# Shaping an Antibody Interface with a Heme-Binding Protein

The target is a heme-binding protein: MTTTGKLLDMAKKMAEAAAAKAIAIDVPMVIVICDASGNMVLFNRMEDSLLASMDIATNKAYTAVALKMGTDQAADLAKESGQLFGIASCDKGRMVVFGGGFPIYEGDKIIGGIGVSGGSVAEDMSVAQAGLDVLK

The starting binder is an antibody Fv with heavy and light variable domains: VH: QVQLVQSGAEVKKPGASVKVSCKAFGYTFTSGTIHWVRQAPGQGLEWVGWISPGRGKTRYAQKFQGRVTMTRDTSISTAYMELSRLRSDDTAVYYCARRFSPLKAELDSWGQGTMVTVSS VL: DIQMTQSPSSVSASVGDRVTIACQASQYIYDMLNWYQQRPGKAPQLLIYAASNLQSGVPSRFSGSGSGTDFTLTINSLQPEDFATYYCQQDQDRPLTFGGGTKLEIK

Here is the predicted structure of the unmutated complex.
């Protein structure tokens, strides 16, 4: 029994639910789950998803853990009038400041991040949320 | 300049089939999806389904499942919708419309419409 | 299926008036709502996407607002070309569904 296996089992269930939502809305997605340190746990690329979404989804999951907030919330801070304007170029450009990435919580503790890319920002967020909803 | 040009009006009897074409101009036909939407006279808009020209994948509204077939010919940038076992309540203008790319959900360009009249 | 309810079904207005059209979704749809204009005998044309973003080439007198289930299209200072039927449409789920339309007529 390993703690790594527990997170991976959870990530598989989350990714399955996210993929089911992506299929339901007819948008092929890349779905990424990382651990609390921002290291990749699971990478699901649906057939015909955008090549750019491989990097974007990975970095959305990372950003959610790195900033401890949804990437949509980070967008508010990163906009031209925000106090963190320019954060998107930090960390070698890994900071994604548009929606589709969320922290994964166990109680009050962040245990990882989920990132989704392939559609509009709203579609990405709804697919990521479908993955998160497995934990409720 | 993006343009979707549809085939001409059709008059059909109940029980027949109709095939409507939609030819795309001014963009890469395989880069998005083509949706079909109909409008009965004096009525609102009703989604029929979509086709992905690049992949050939389709999805139909449940109401039309089993009666509608969507196809495409990528060599002439043309999408088709065929509706079988026509009924009088299938009388409508049939539109094709484009979802430009996976990153934008909206239907940003529409064909001029094809009137299909079903009467005995 | 997500039901889209528009109100009013029709409205009479004069050039220069401000008009507001409401659209309500039967389920939460975030900001995944589009507005279309359809002039008599013509195909629909996209006005607003993702609730509040103007499509390229649409005059600034058009605006959209709302999120969740309640959305509004506003037309400031009506022009003669604005007399048409307006439809909302949701992108949250399949089938794609449209509101019943609002016919804007000249008074």
């Amino acid at each position: 029994m390993t703690t790594t296996g527990k997170l991976l089992d959870m990530a598989k269930k989350m990714a399955e639910a996210a993929a089911a939502k992506a299929i339901a809305i007819d948008v092929p997605m890349v779905i990424v789950i990382c651990d609390a340190s921002g290291n990749m746990v699971l990478f699901n690329r649906m057939e015909d998803s955008l090549l750019a979404s491989m990097d974007i989804a990975t970095n959305k999951a990372y950003t959610a853990v790195a900033l401890k907030m949804g990437t949509d919330q980070a967008a508010d801070l990163a906009k031209e009038s925000g106090q963190l304007f320019g954060i998107a170029s930090c960390d070698k450009g890994r900071m994604v400041v548009f929606g589709g990435g969320f922290p994964i919580y166990e109680g009050d503790k962040i245990i990882g991040g989920i990132g989704v890319s392939g559609g509009s920002v709203a579609e990405d967020m709804s697919v990521a949320q479908a993955g998160l909803d497995v934990l409720k | 300049q993006v343009q979707l040009v549809q085939s001409g009006a059709e008059v059909k009897k109940p029980g027949a089939s109709v095939k409507v074409s939609c030819k795309a101009f001014g963009y890469t036909f395989t880069s998005g999806t083509i949706h079909w939407v109909r409008q009965a006279p004096g009525q609102g808009l009703e989604w029929v389904g979509w086709i992905s020209p690049g992949r050939g994948k389709t999805r139909y509204a449940q109401k039309f499942q089993g009666r509608v077939t969507m196809t495409r010919d990528t060599s002439i940038s043309t999408a088709y919708m065929e509706l079988s076992r026509l009924r009088s309540d299938d009388t409508a203008v049939y539109y094709c419309a484009r979802r430009f790319s996976p990153l934008k959900a909206e239907l940003d360009s529409w064909g001029q419409g094809t009137m299909v009249t079903v009467s005995s | 299926d997500i039901q889209m309810t528009q109100s009013p079904s029709s409205v009479s207005a004069s050039v220069g008036d401000r008009v507001t059209i409401a659209c309500q979704a039967s389920q939460y749809i975030y900001d995944m709502l589009n507005w279309y204009q359809q002039r008599p005998g013509k195909a629909p044309q996209l006005l607003i996407y993702a609730a509040s973003n103007l499509q390229s080439g649409v005059p600034s007198r058009f605006s959209g607002s709302g999120s969740g289930t309640d959305f509004t299209l506003t037309i400031n200072s009506l022009q003669p070309e604005d007399f048409a039927t307006y439809y909302c449409q949701q992108d949250q789920d399949r089938p794609l569904t449209f509101g019943g339309g609002t016919k804007l007529e000249i008074k």

Numbering runs sequentially along each chain and follows no antibody scheme. All structures and changes in binding described here are computed predictions, not experimental observations.

The site combines helical target residues, including K21, I25, A122 and E123, with loop residues such as D26, D48 and L50. Initially, heavy W50, heavy R59 and light R94 surround target D26, while heavy R55 and R99 pair with target D48 and E123, respectively. Heavy P102 and L103 rest against target L50. Each mutant is built from and compared with the reference, the best design so far.

## Charged and polar contacts

The first mutant carries heavy R55K, in CDR-H2, where arginine packs against target D48 and forms a salt bridge with it. It scores level with the reference, which stays. Lysine keeps both contacts, suggesting that either positive side chain serves. Elsewhere, light Q92 gains a hydrogen bond to target S126.

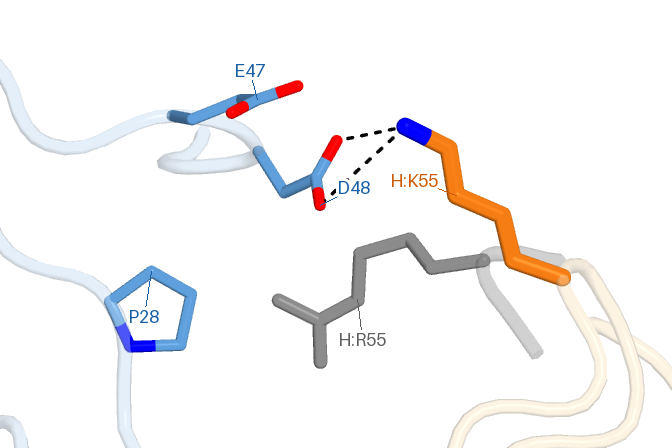
Heavy R55K near target E47 and D48, with the old side chain gray, the new one orange and target residues blue. Throughout, dashed lines are the polar contacts of just the one model drawn; the text goes by what most predictions agree on, which may be fewer bonds.

Light Q92V replaces a CDR-L3 glutamine that only grazes target K21, I25 and S126. The calculation disfavors it. No reliable bound arrangement emerges, so contacts cannot explain the result.

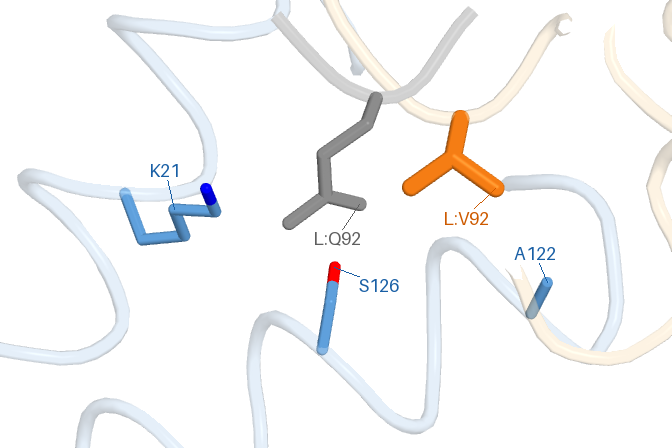
Light Q92V beside target K21, A122 and S126.

## Heavy CDR3 and neighboring loops

Heavy R99W puts tryptophan in place of the arginine paired with target E123. This mutant underperforms in silico. Its placement on the target is uncertain, but losing a positive charge beside a glutamate is a plausible cause.

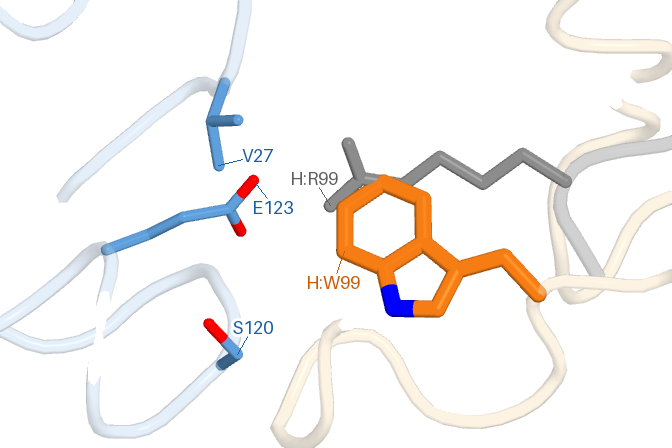
Heavy R99W with target V27, S120 and E123.

Heavy A105H enlarges a residue that just reaches target E123. It scores below the reference and yields no dependable model of the complex. Histidine may be too bulky here, although that is conjecture.

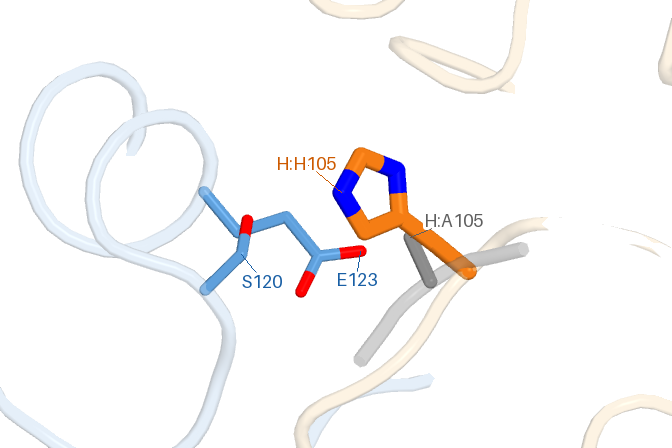
Heavy A105H near target S120 and E123.

The next mutant combines heavy S52Y, heavy L103M and light D31S. Heavy S52 has no consistent target contact, heavy L103 lies against target L50, and light D31 brushes target A122. The combination is predicted to bind more weakly. Its binding geometry is unresolved, and no single change can be blamed.

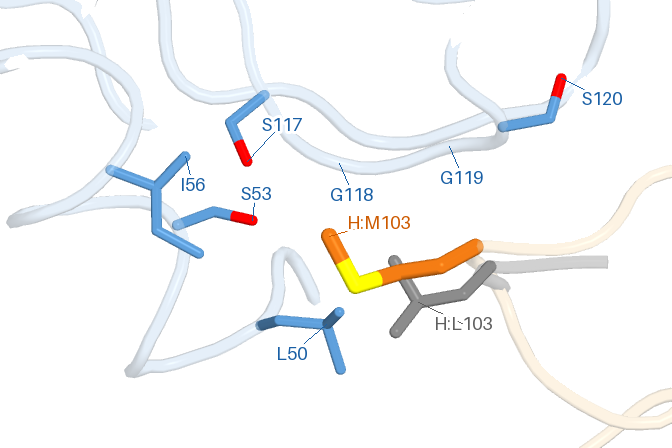
Heavy L103M among target L50, S53 and S117 through S120.

Heavy R55K, F100A and L103F are then made together. Of the old residues, R55 pairs with target D48, F100 makes no lasting target contact, and L103 touches target L50. This mutant outperforms the reference in silico, and all three changes carry forward. Lysine and the new phenylalanine keep their predecessors' partners, while alanine also lacks a steady contact. The contacts therefore do not account for the gain.

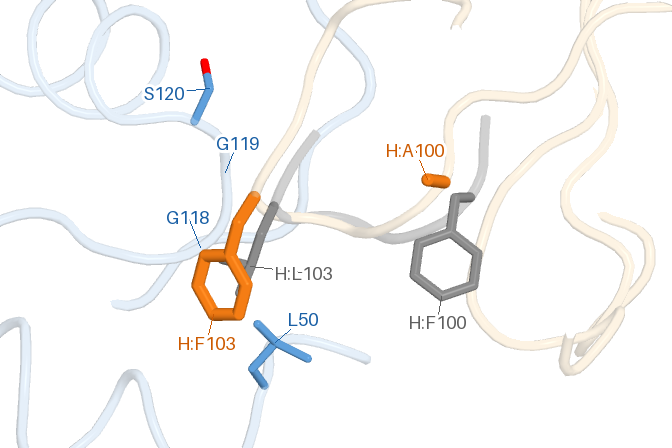
Heavy L103F and F100A with target L50 and G118 through S120.

## Packing around target A122 and L50

Light M32G removes a CDR-L1 side chain that presses against target A122 and E123. The mutant is predicted to bind far more tightly and becomes the reference. Glycine hardly reaches target A122, but light Y30 now packs against target A122 and M125, and light Q92 against target A122. Heavy R59 loses its hydrogen bond to the target A24 backbone. Methionine may have held its neighbors away from the helix: a residue can make contacts while obstructing better ones.

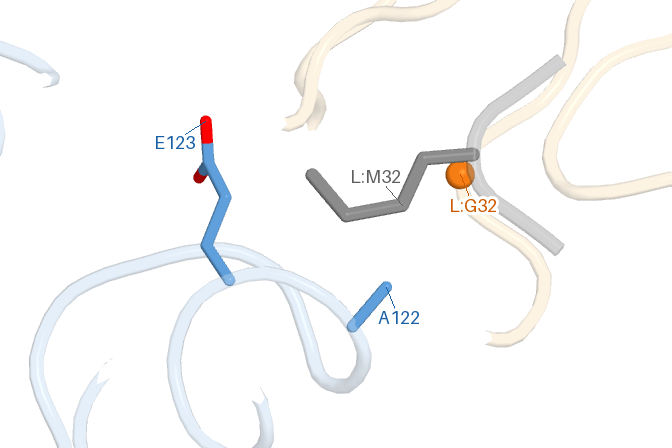
Light M32G beside target A122 and E123.

Heavy F103M exchanges the ring resting on target L50 for a flexible chain. The calculation shows no clear preference, so phenylalanine stays. Methionine meets the same leucine, suggesting that this patch accepts several hydrophobic shapes.

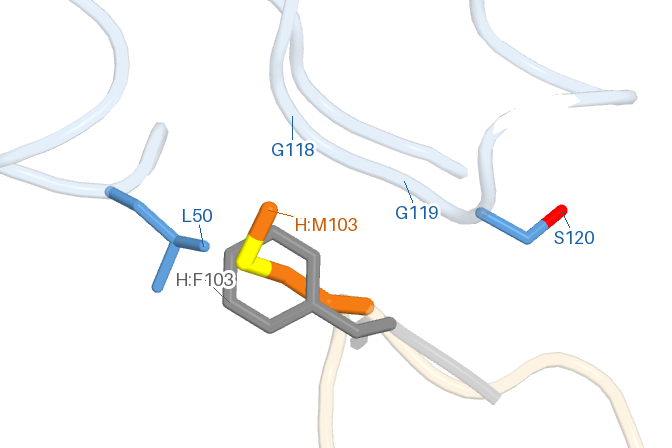
Heavy F103M with target L50 and G118 through S120.

## Salt bridges to the helices

Light D93R reverses the charge of an aspartate that forms a salt bridge with target K21 in the reference. The mutant scores below that reference. Arginine places a positive charge near the lysine, probably turning attraction into repulsion.

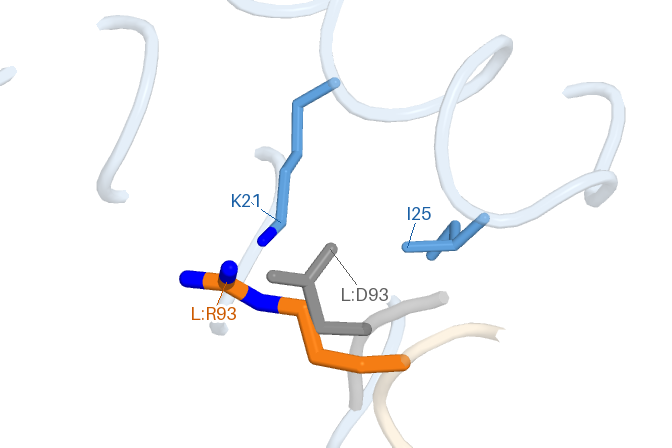
Light D93R near target K21 and I25.

Heavy R99L substitutes an aliphatic side chain for the partner of target E123. Predicted binding is far weaker. Leucine finds no stable target contact, and light R94 also loses its salt bridge to target D26. Since both leucine and tryptophan fare poorly, the arginine's charge is probably what matters.

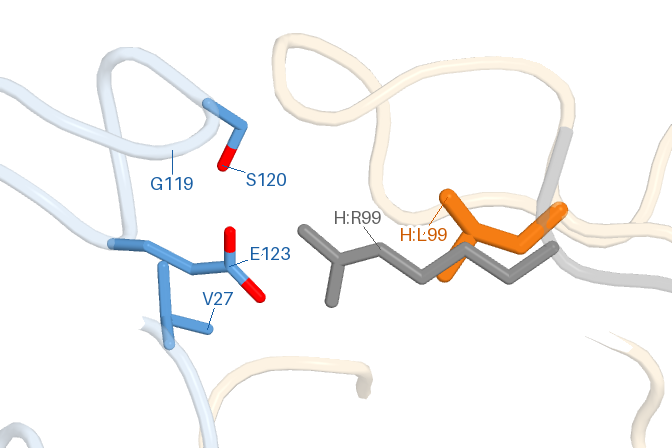
Heavy R99L with target V27, S120 and E123.

## The light-chain face

Light Y30L replaces the tyrosine lying across target A122, M125 and S126. The change is disfavored by the calculation. Leucine touches the same residues, and heavy P102 gains a backbone-to-backbone hydrogen bond with target S120, but light Q92 loses its bond to the target E123 backbone. The broad ring may fit the helix better, even though the packing partners are unchanged.

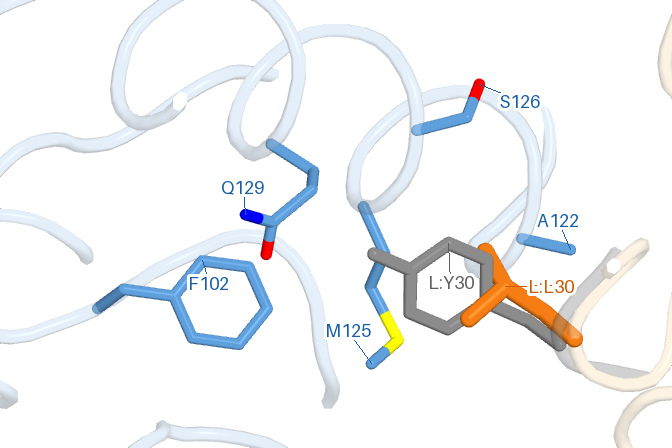
Light Y30L against target A122, M125, S126 and Q129.

Light Q92V is now made in the current reference. Here glutamine packs against target A122 and E123 and hydrogen-bonds to target S126 and the E123 backbone, while its own backbone bonds to target K21. The mutant scores above the reference and replaces it.

Valine retains only the packing against target A122. However, heavy P102 gains the backbone bond with target S120, and light R94 moves its salt bridge from target D26 to E123. A smaller residue may let the interface settle differently. The same change is disfavored in the starting design, so its value depends on context, perhaps on the space opened by light M32G.

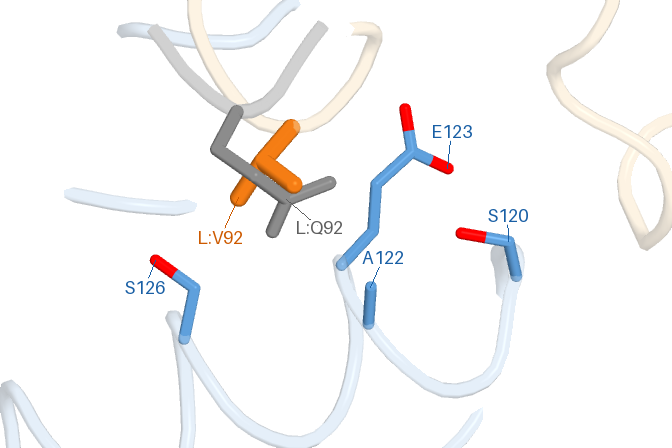
Light Q92V with target S120, A122, E123 and S126.

Another mutant joins heavy R59K with light V92L and D93W. Heavy R59 packs and pairs with target D26 and bonds to the target I23 backbone; light V92 touches target A122, and light D93 pairs with target K21. The set underperforms in silico.

Lysine keeps target D26 but shifts its hydrogen bond to the target A24 backbone. Leucine adds packing against target E123 and S126, tryptophan lies against target K21 without a salt bridge, and heavy P102 loses its bond to target S120. The lost polar contacts may outweigh the added packing, though the three changes cannot be separated.

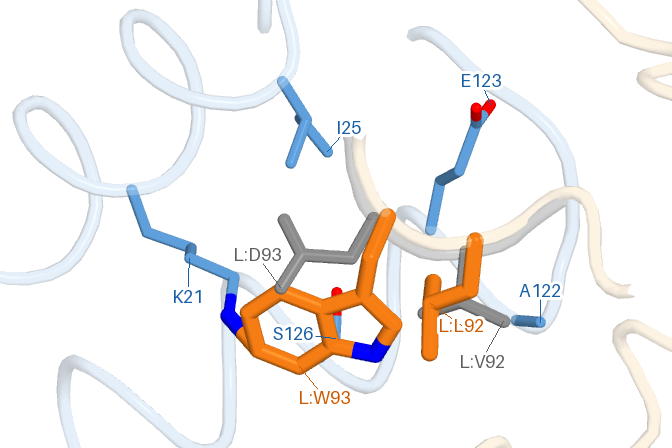
Light V92L and D93W near target K21, A122, E123 and S126.

## The target loop bearing D48 and L50

Heavy K55R restores arginine where lysine pairs with target D48. Predicted binding is essentially unchanged, and the reference stands. Both packing and salt bridge persist, again suggesting that the two residues are interchangeable here.

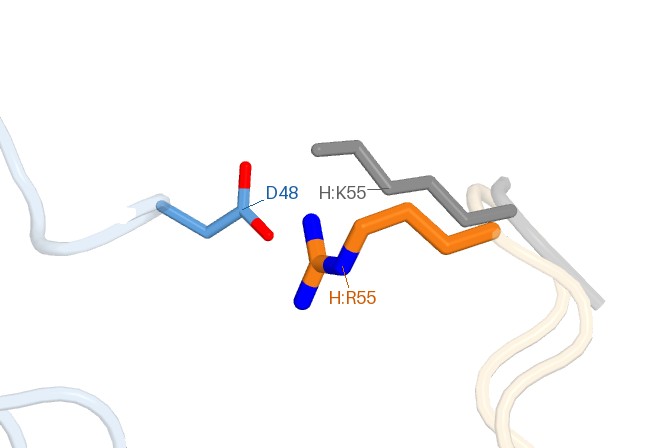
Heavy K55R beside target D48.

Heavy F103L returns leucine to the position touching target L50. It scores on a par with the reference, so phenylalanine is kept. Leucine maintains that packing, although the heavy P102 bond to target S120 and the light V92 contact with target A122 disappear. Neither contact seems decisive.

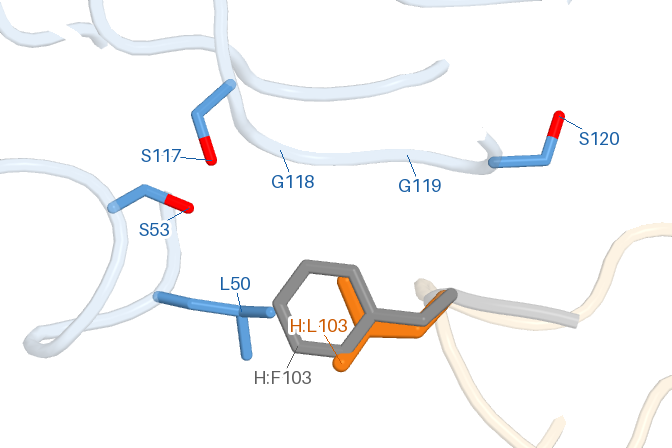
Heavy F103L among target L50, S53 and S117 through S120.

## The whole interface

The best design overall is: VH: QVQLVQSGAEVKKPGASVKVSCKAFGYTFTSGTIHWVRQAPGQGLEWVGWISPGKGKTRYAQKFQGRVTMTRDTSISTAYMELSRLRSDDTAVYYCARRASPFKAELDSWGQGTMVTVSS VL: DIQMTQSPSSVSASVGDRVTIACQASQYIYDGLNWYQQRPGKAPQLLIYAASNLQSGVPSRFSGSGSGTDFTLTINSLQPEDFATYYCQQDVDRPLTFGGGTKLEIK

It carries heavy R55K, F100A and L103F with light M32G and Q92V. Its interface is modelled with confidence, and it is predicted to bind far more tightly than the start. The neutral reversions at heavy 55 and 103 hint that heavy F100A drives that trio's gain, but it is never tested alone.

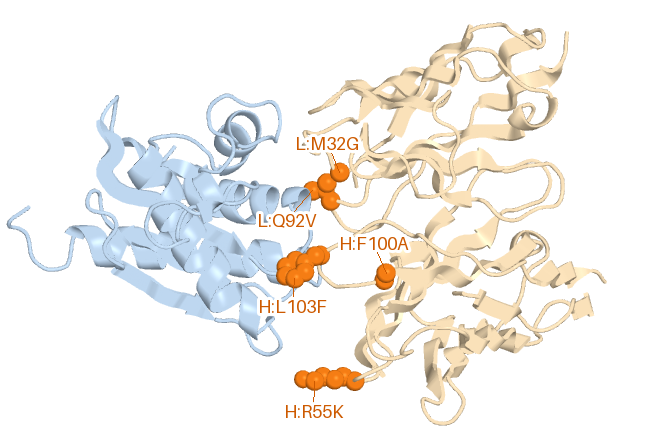
The final complex, with the target pale blue, the binder pale orange and side chains that differ from the start as orange spheres.

The predictions favor complementary charges: arginine at heavy 99 for target E123, lysine or arginine at heavy 55 for target D48, and aspartate at light 93 for target K21. Heavy W50 and R59 hold target D26, and light R94 engages target I25 and E123, though none of these is varied alone. Against target L50, beside heavy P102, heavy 103 accepts phenylalanine, leucine or methionine.

Along the helix bearing target A122, the calculation prefers tyrosine at light 30, glycine at light 32 and, in that setting, compact valine at light 92. It argues against an uncharged residue at heavy 99, a positive one at light 93, histidine at heavy 105, and a long side chain at light 32 that may keep its neighbors off the helix.